Stepwise mutation of a minibinder against head decoration protein D

The starting design was a helical minibinder of 66 residues, modelled against a largely loop-built surface of bacteriophage lambda head decoration protein D from Pseudovibrio. Every structure and binding outcome described here was computed, and none was measured.

Target sequence: MSEKMRARDWSFLLSEASGNRSRESITMASGNSVVLAGTVIGEVTATEKFKPSPATGSDGSQVAKAILGQTVDTSGGDVDAVIVRRDAEVKKDLIVFDDSVNDDTKRAAKFEQLAASGVIVR

Starting binder sequence: GMSLKEMLDEIERLLEELLRKGKISENKREQFLANARAVAEAADEEDEEFSYAEMANYIDVFRAAA

This is the structural model for those sequences.
Amino acid sequence: MSEKMRARDWSFLLSEASGNRSRESITMASGNSVVLAGTVIGEVTATEKFKPSPATGSDGSQVAKAILGQTVDTSGGDVDAVIVRRDAEVKKDLIVFDDSVNDDTKRAAKFEQLAASGVIVR
Amino acid sequence: GMSLKEMLDEIERLLEELLRKGKISENKREQFLANARAVAEAADEEDEEFSYAEMANYIDVFRAAA
Repeated sequence: MSEKMRARDWSFLLSEASGNRSRESITMASGNSVVLAGTVIGEVTATEKFKPSPATGSDGSQVAKAILGQTVDTSGGDVDAVIVRRDAEVKKDLIVFDDSVNDDTKRAAKFEQLAASGVIVR
Repeated sequence: GMSLKEMLDEIERLLEELLRKGKISENKREQFLANARAVAEAADEEDEEFSYAEMANYIDVFRAAA
């Protein structure tokens, strides 16, 4: 591991509030296979667990809230993870959308939802 | 150590393995790979030294997930 870097910045992360206030520890819900770093995620209201944010739905996760910091495999159960939850800017070219978010209109909606959480896609 | 190009090749191999095992969709594989290639192209403009550490971390996590 060369150099440097400590609070190792994720490649998608352009800026964040000092003291890692932008980050949060959460649970990724089981049954969502491998979720890649950079994935746009939302919170299931009833369980407070996160999953890839679908274009539509009714459990709450359809509202994008955060970006997953590192790739996790949820096939074996719930997985604790660190996310970018607030007060940050992220690279548009390095975020990943759920398969259902498959056109520019749906992606723009995710950008607006993330902006409401304080996560700005650039 | 590995060059950035060699790391991209390994990431591509691992993403293909994850796809073959049904752990990710083709769409997610394509998105991540396109994104990683964009980062590598930017690094040729002389400023992405964190790319080595981050690419190595992706490789480690993908190997564990595969």

In the loop before the binder's second helix, Lys23 and Ile24 rested on target Val34. Binder Ser25, Asn27 and Lys28 gathered around target Asp99. Along the second helix, Gln31, Phe32 and Asn35 lay against target Val96, Leu36 and Leu94, respectively. The third helix met target Arg8, Trp10 and Ser11 toward one end, and target Leu36 and Thr71 toward the other. This design was the current lead as the steps began, and each step made its mutations in the lead of the moment.

The first step combined Gly22Asp, Gln31Met and Val39Trp, and predicted affinity stood far below that of the current lead. Binder Gln31 had hydrogen-bonded to the backbone of target Phe97, which methionine cannot do in the same way. Gly22 had made no lasting contact, and Val39 only grazed target Leu94. The variant had no reliable pose, and the blame could not be divided.

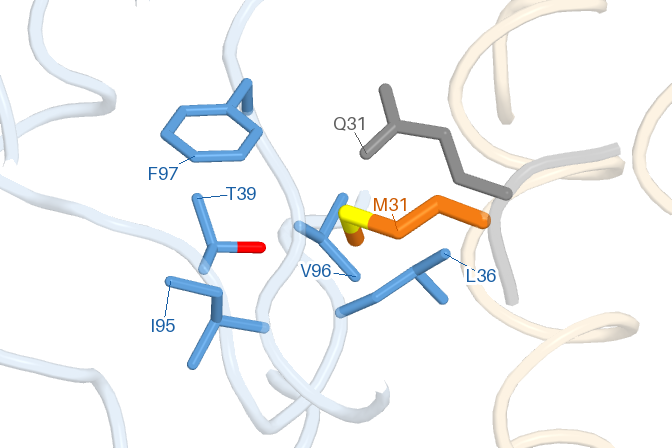
Gln31Met laid onto the earlier pose, with the old side chain gray, the new one orange, and target residues including Val96 and Phe97 blue. These views use one predicted model apiece and draw its polar contacts as dashes; the discussion ignores those that don't recur across predictions.

Ala53Tyr, in the third helix, was flagged for a predicted loss of affinity. The alanine had no steady contact with the target and the tyrosine variant could not be placed with confidence, so contacts did not explain the loss.

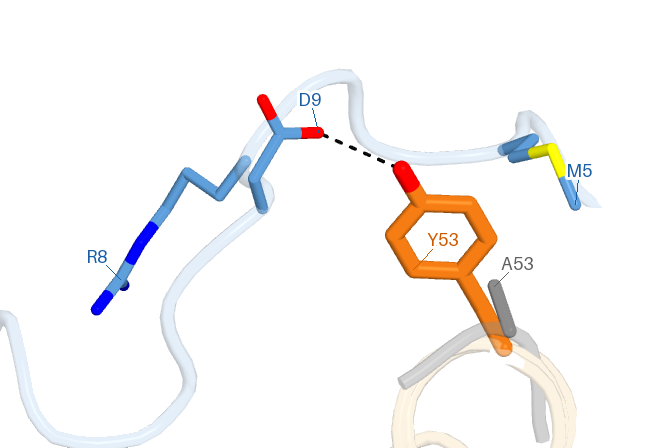
Ala53Tyr with target Met5, Arg8 and Asp9.

When Leu15Phe, Phe50Tyr and Glu54Asn were introduced, modelled binding weakened. Binder Leu15 lay outside the interface, while Phe50 had rested on target Arg8, and Glu54 on target Trp10 and Ser11. The shorter, neutral asparagine may have served that loop less well, though the new pose was uncertain.

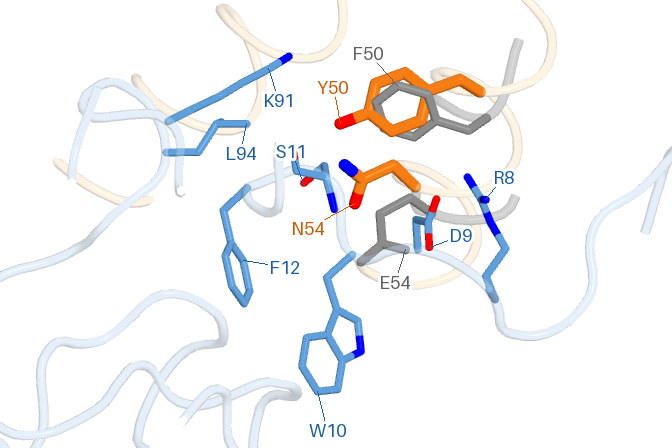
Phe50Tyr and Glu54Asn laid onto the earlier pose, with target Arg8, Trp10 and Ser11.

With Asn27Asp, Lys28Asn and Phe50Leu in place, predicted binding fell sharply, and no dependable pose remained. Binder Asn27 had hydrogen-bonded to target Asp99, and Lys28 had formed a salt bridge with it. Removing the positive partner while adding a negative neighbor plausibly hurt, but the separate effects, including that at position 50, were unknown.

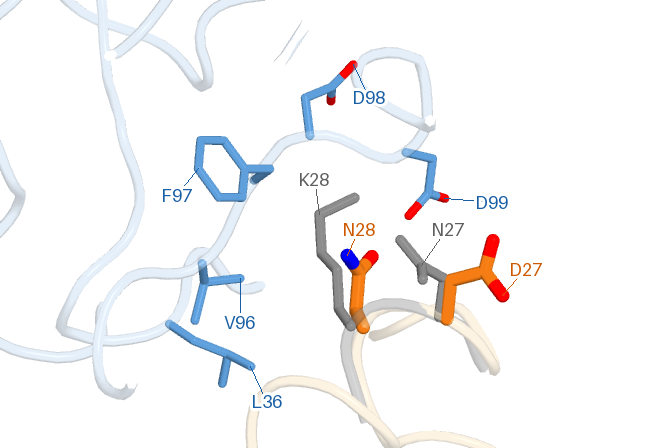
Lys28Asn and Asn27Asp laid onto the earlier pose, with target Asp98 and Asp99.

Checked in silico, Asn27Tyr, Gln31Val and Val61Gln together looked like a major downgrade. The original residues had met target Asp99, Phe97 and Thr71, respectively. No trustworthy pose emerged, but a valine side chain could neither match the reach of binder Gln31 nor donate its hydrogen bond.

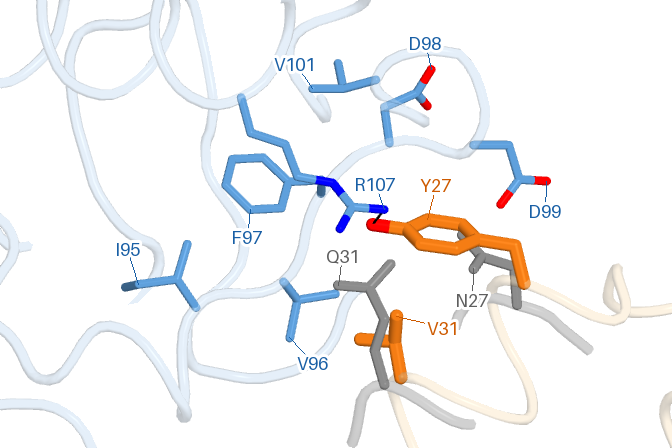
Asn27Tyr and Gln31Val with target Val96, Phe97 and Asp99.

According to the structural model, Val39Ile greatly decreased binding. This second-helix valine had only brushed target Leu94, and isoleucine adds a single methylene group. The variant lacked a credible pose, and so faint a contact did not account for so large a drop.

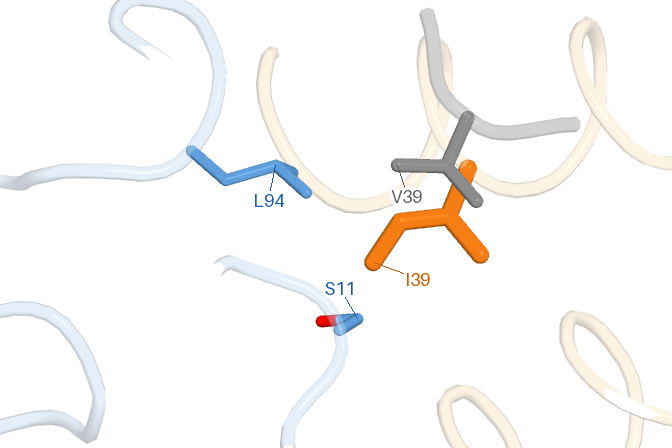
Val39Ile laid onto the earlier pose, with target Ser11 and Leu94.

Predicted affinity after Ile24Leu, Phe32Leu and Val39Glu stood well below the current lead's. Binder Ile24 and Phe32 had packed against target Val34 and Leu36. The step reshaped both hydrophobic contacts and put a charge at position 39, near target Leu94. Any of these could have left the pose unresolved.

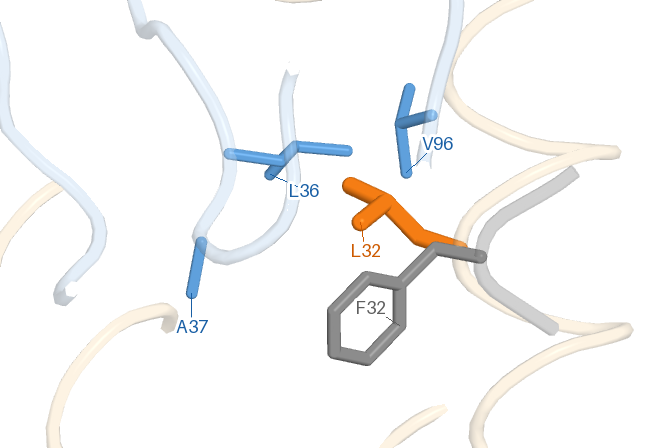
Phe32Leu laid onto the earlier pose, with target Leu36, Ala37 and Val96.

The set of Tyr58Trp, Val61Leu and Ala65Met was flagged for a large predicted loss. Binder Tyr58 had hydrogen-bonded to target Ser11, Val61 had leaned on target Thr71, and Ala65 had skimmed target Val34 and Asp73. All three side chains grew, so crowding along the third helix was possible, though there was no firm pose to confirm it.

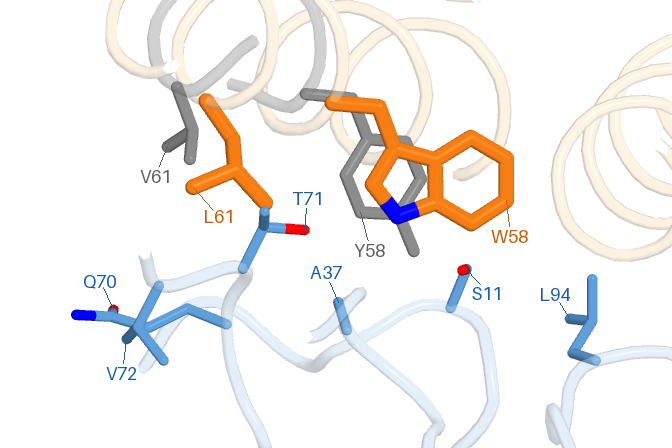
Val61Leu and Tyr58Trp laid onto the earlier pose, with target Ser11, Thr71 and Val72.

When Asn35Leu was introduced, computed binding weakened and the placement became uncertain. Binder Asn35 had packed against target Leu94, which might seem to invite a hydrophobic partner. However, leucine has no polar tip, and the site may need one to meet nearby target backbone.

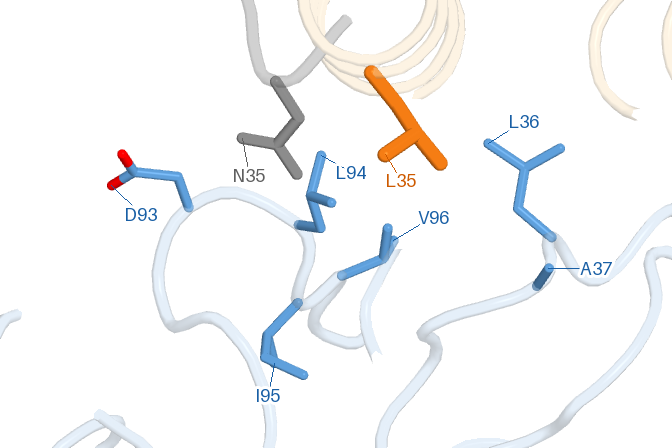
Asn35Leu with target Leu36, Ala37 and Leu94.

With Gln31Asp alone, predicted binding fell steeply, leaving no convincing pose. Binder Gln31 had lain across target Val96 while bonding to the backbone of target Phe97. Aspartate is shorter, charged and normally unable to donate a hydrogen bond. Like the methionine and valine variants, it pointed to a need for both reach and an amide.

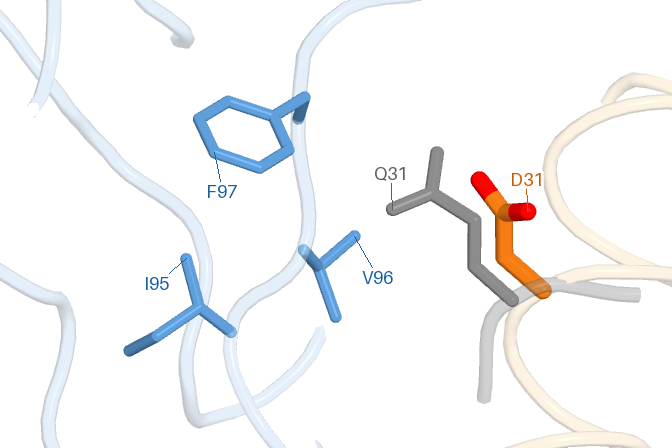
Gln31Asp with target Ile95, Val96 and Phe97.

In silico, the combination of Lys23Asp, Asn35Ser and Ser51Val looked like a severe downgrade, with no settled pose. Binder Lys23 had packed on target Val34, hydrogen-bonded to it backbone to backbone, and formed a salt bridge with target Asp73. Aspartate probably turned that attraction into repulsion. Serine also offered target Leu94 less surface than Asn35 had, while Ser51 had no regular contact to lose.

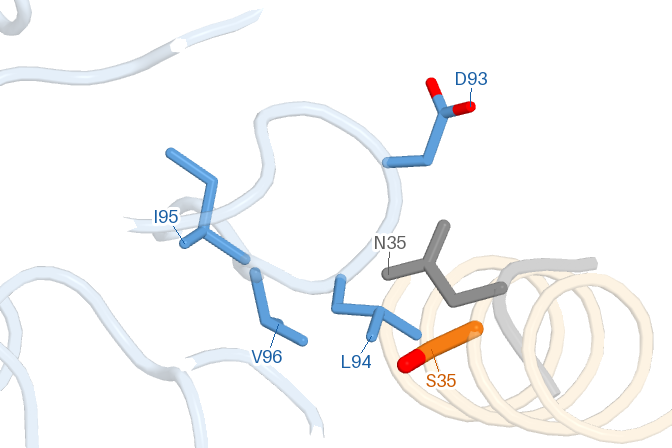
Asn35Ser laid onto the earlier pose, with target Asp93, Leu94 and Val96.

According to the model, Asn35Lys left binding about the same. Where asparagine had touched target Leu94, lysine packed against target Leu36, Leu94 and Val96 and hydrogen-bonded to the backbones of target Ala37 and Leu94. Binder Tyr58 and Phe62 also gained packing. A polar tip with enough reach seemed acceptable here, but the extra contacts brought no clear predicted benefit, and the current lead was kept.

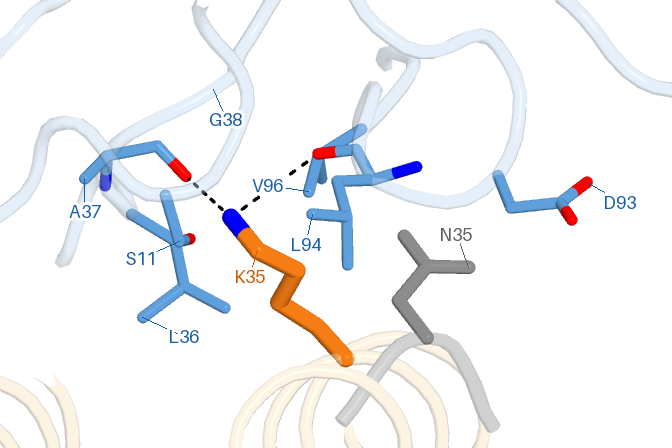
Asn35Lys with target Leu36, Ala37, Leu94 and Val96.

After Phe32Arg, Glu48Met and Tyr58Val, predicted affinity stood far below that of the current lead. Arginine put a charge where binder Phe32 had met hydrophobic target Leu36, and valine could not keep the hydrogen bond from Tyr58 to target Ser11. Glu48 had no stable contact. With the pose in doubt, neither explanation could be singled out.

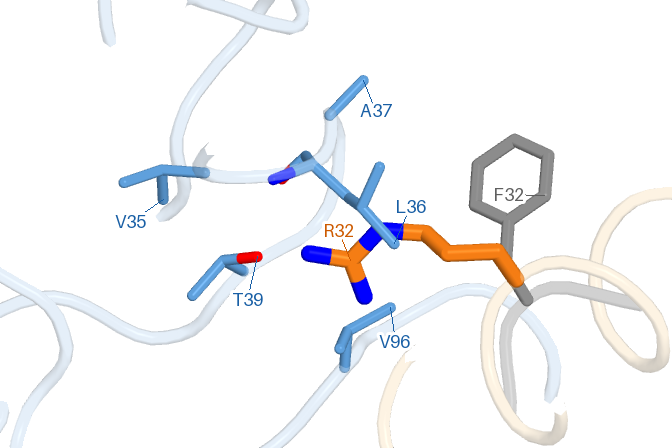
Phe32Arg laid onto the earlier pose, with target Leu36, Ala37 and Val96.

Asn27His, Lys28Glu and Phe32Met together were flagged for a heavy predicted loss, and the binder could not be reliably positioned. Reversing the charge of binder Lys28 likely set glutamate against target Asp99. The same step also altered Asn27, another partner of that aspartate, and took the aromatic ring off target Leu36.

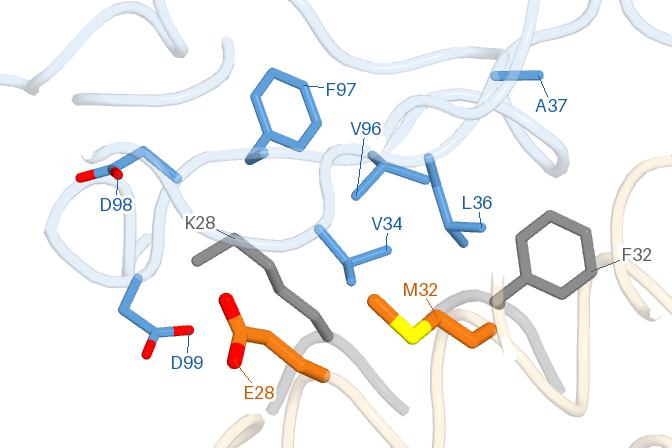
Phe32Met and Lys28Glu with target Leu36, Val96 and Asp99.

When Glu54Gln was introduced, predicted binding weakened. Binder Glu54 had lain against target Trp10 and Ser11. Glutamine is nearly the same size, so the carboxylate itself probably mattered, in keeping with the earlier asparagine variant. The new pose was too uncertain to show how.

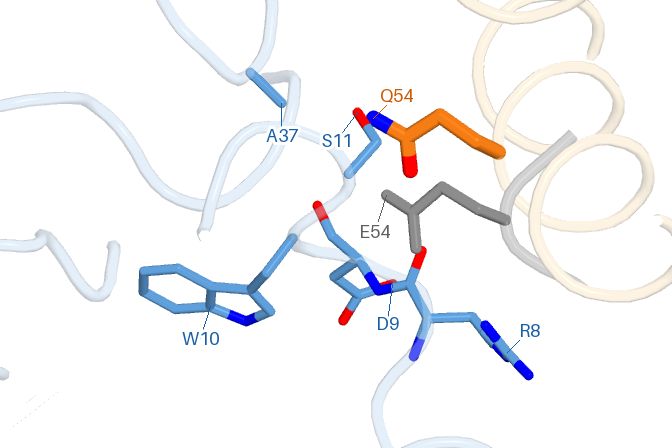
Glu54Gln with target Arg8, Trp10 and Ser11.

With Phe32Met, Phe50Tyr and Ala53Leu in place, modelled binding fell. The two binder phenylalanines had packed on target Leu36 and Arg8, while Ala53 had no persistent partner. Losing the ring at position 32 may have contributed, but no clear pose was available and none of these mutations was tested alone.

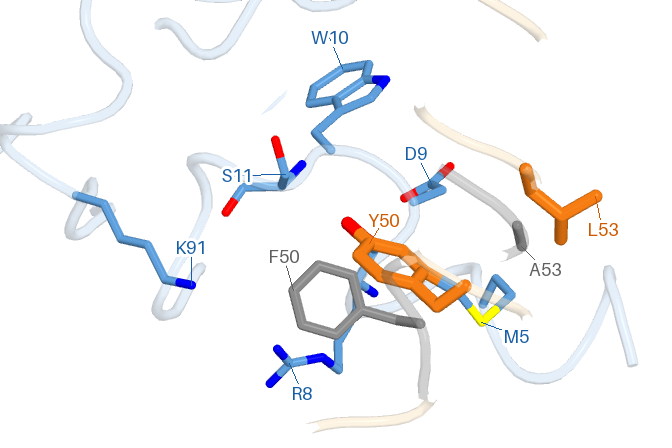
Phe50Tyr and Ala53Leu with target Met5, Arg8 and Asp9.

Checked in silico, Phe32Tyr looked like a major upgrade and became the current lead. Phenylalanine had packed only on target Leu36. Tyrosine kept that contact, extended it to target Val34 and Val96, and hydrogen-bonded to the backbone of target Val34. The hydroxyl probably anchored the ring among these hydrophobic side chains, a pairing that leucine, methionine and arginine could not offer. Elsewhere, binder Asn27, Ala38 and Tyr58 gained packing against target Asp99, Leu94 and Leu36, respectively.

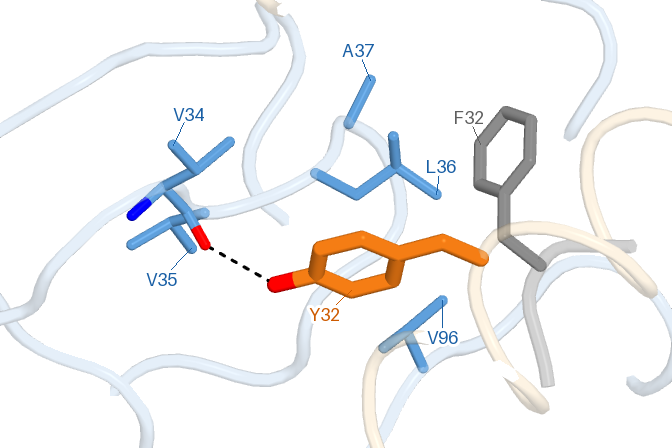
Phe32Tyr with target Val34, Leu36 and Val96.

According to the model, adding Asn27Ser, Phe50Leu and Tyr58Asn increased binding, and this variant became the current lead. Binder Ser27 still packed on target Asp99 but gave up the hydrogen bond. Phe50 had by then rested on target Asp9, whereas Leu50 spread across target Arg8, Asp9 and Trp10. Asn58 traded tyrosine's packing on target Leu36 and Thr71 for a hydrogen bond to Thr71.

Binder Lys23 and Tyr32 also gained hydrogen bonds to target Ser33 and Leu36, while binder Val61 and Ala65 lost packing on target Val72 and Asp73. Smaller side chains may have let the helices settle differently, but the credit belonged to the set. Phe50Leu had also been part of an earlier losing step, a reminder that a combination says little about any one member.

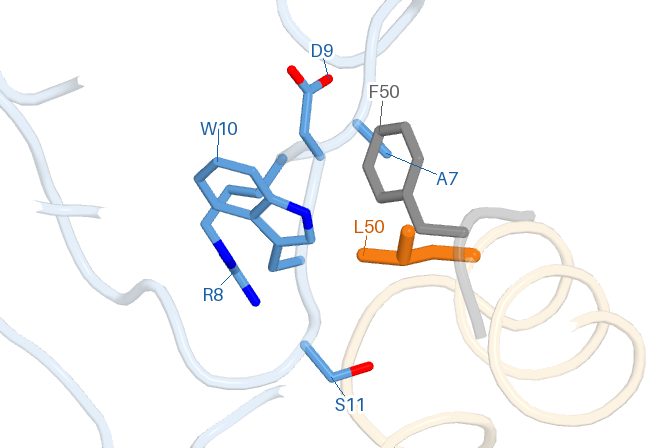
Phe50Leu with target Arg8, Asp9 and Trp10.

Predicted affinity after Ser25Asp, Ser51Asn and Phe62Leu stood far below the current lead's, and they were not kept. Binder Ser25 had hydrogen-bonded to target Asp99, whereas Asp25 brought a like charge close to it. Phe62 had packed on target Val34 and Leu36, but Leu62 scarcely reached Val34. Position 51 grazed target Ser11 either way. Binder Val61 gained a contact with target Val34, but Lys23 and Tyr32 lost their new hydrogen bonds, and Tyr32 left target Val96. Repulsion and thinner packing were both plausible causes.

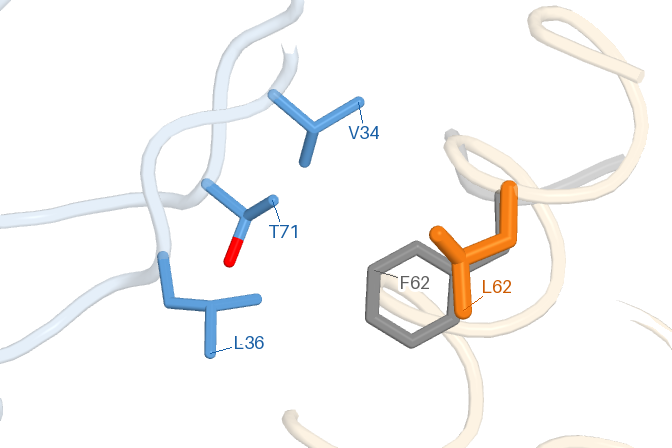
Phe62Leu with target Val34, Leu36 and Thr71.

The best design overall carried Asn27Ser, Phe32Tyr, Phe50Leu and Tyr58Asn. It had a confidently modelled interface and was predicted to bind far better than the start.

Final binder sequence: GMSLKEMLDEIERLLEELLRKGKISESKREQYLANARAVAEAADEEDEELSYAEMANNIDVFRAAA

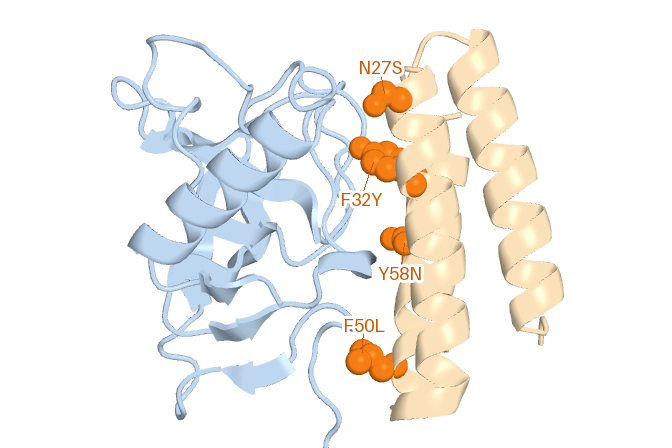
The final complex, with the target pale blue, the binder pale orange and the mutated side chains as orange spheres.

The predictions favored a binder that covered target Val34, Leu36 and Val96 while hydrogen-bonding to the neighboring backbone. Tyrosine at binder position 32 did both and had the clearest support, with Phe62 packing on the same patch. Position 31 favored glutamine, and position 35 accepted asparagine or lysine. Near target Asp99, the favored arrangement was Ser25 as a hydrogen-bond partner, Lys28 as a counter-charge and a small neutral residue at 27.

In the third helix, the predictions favored Glu54, which in the final model hydrogen-bonded to target Ser11. Leu50 and Asn58 were supported only together with Ser27. Binder Glu46, never mutated, formed salt bridges with target Arg8 and Lys91. The predictions argued against added bulk at binder positions 39 and 53, a shortened or nonpolar side chain at 31, leucine at 35 and a neutral amide at 54. Less directly, they argued against losing the rings at 32 and 62, or placing negative charge beside target Asp73 and Asp99.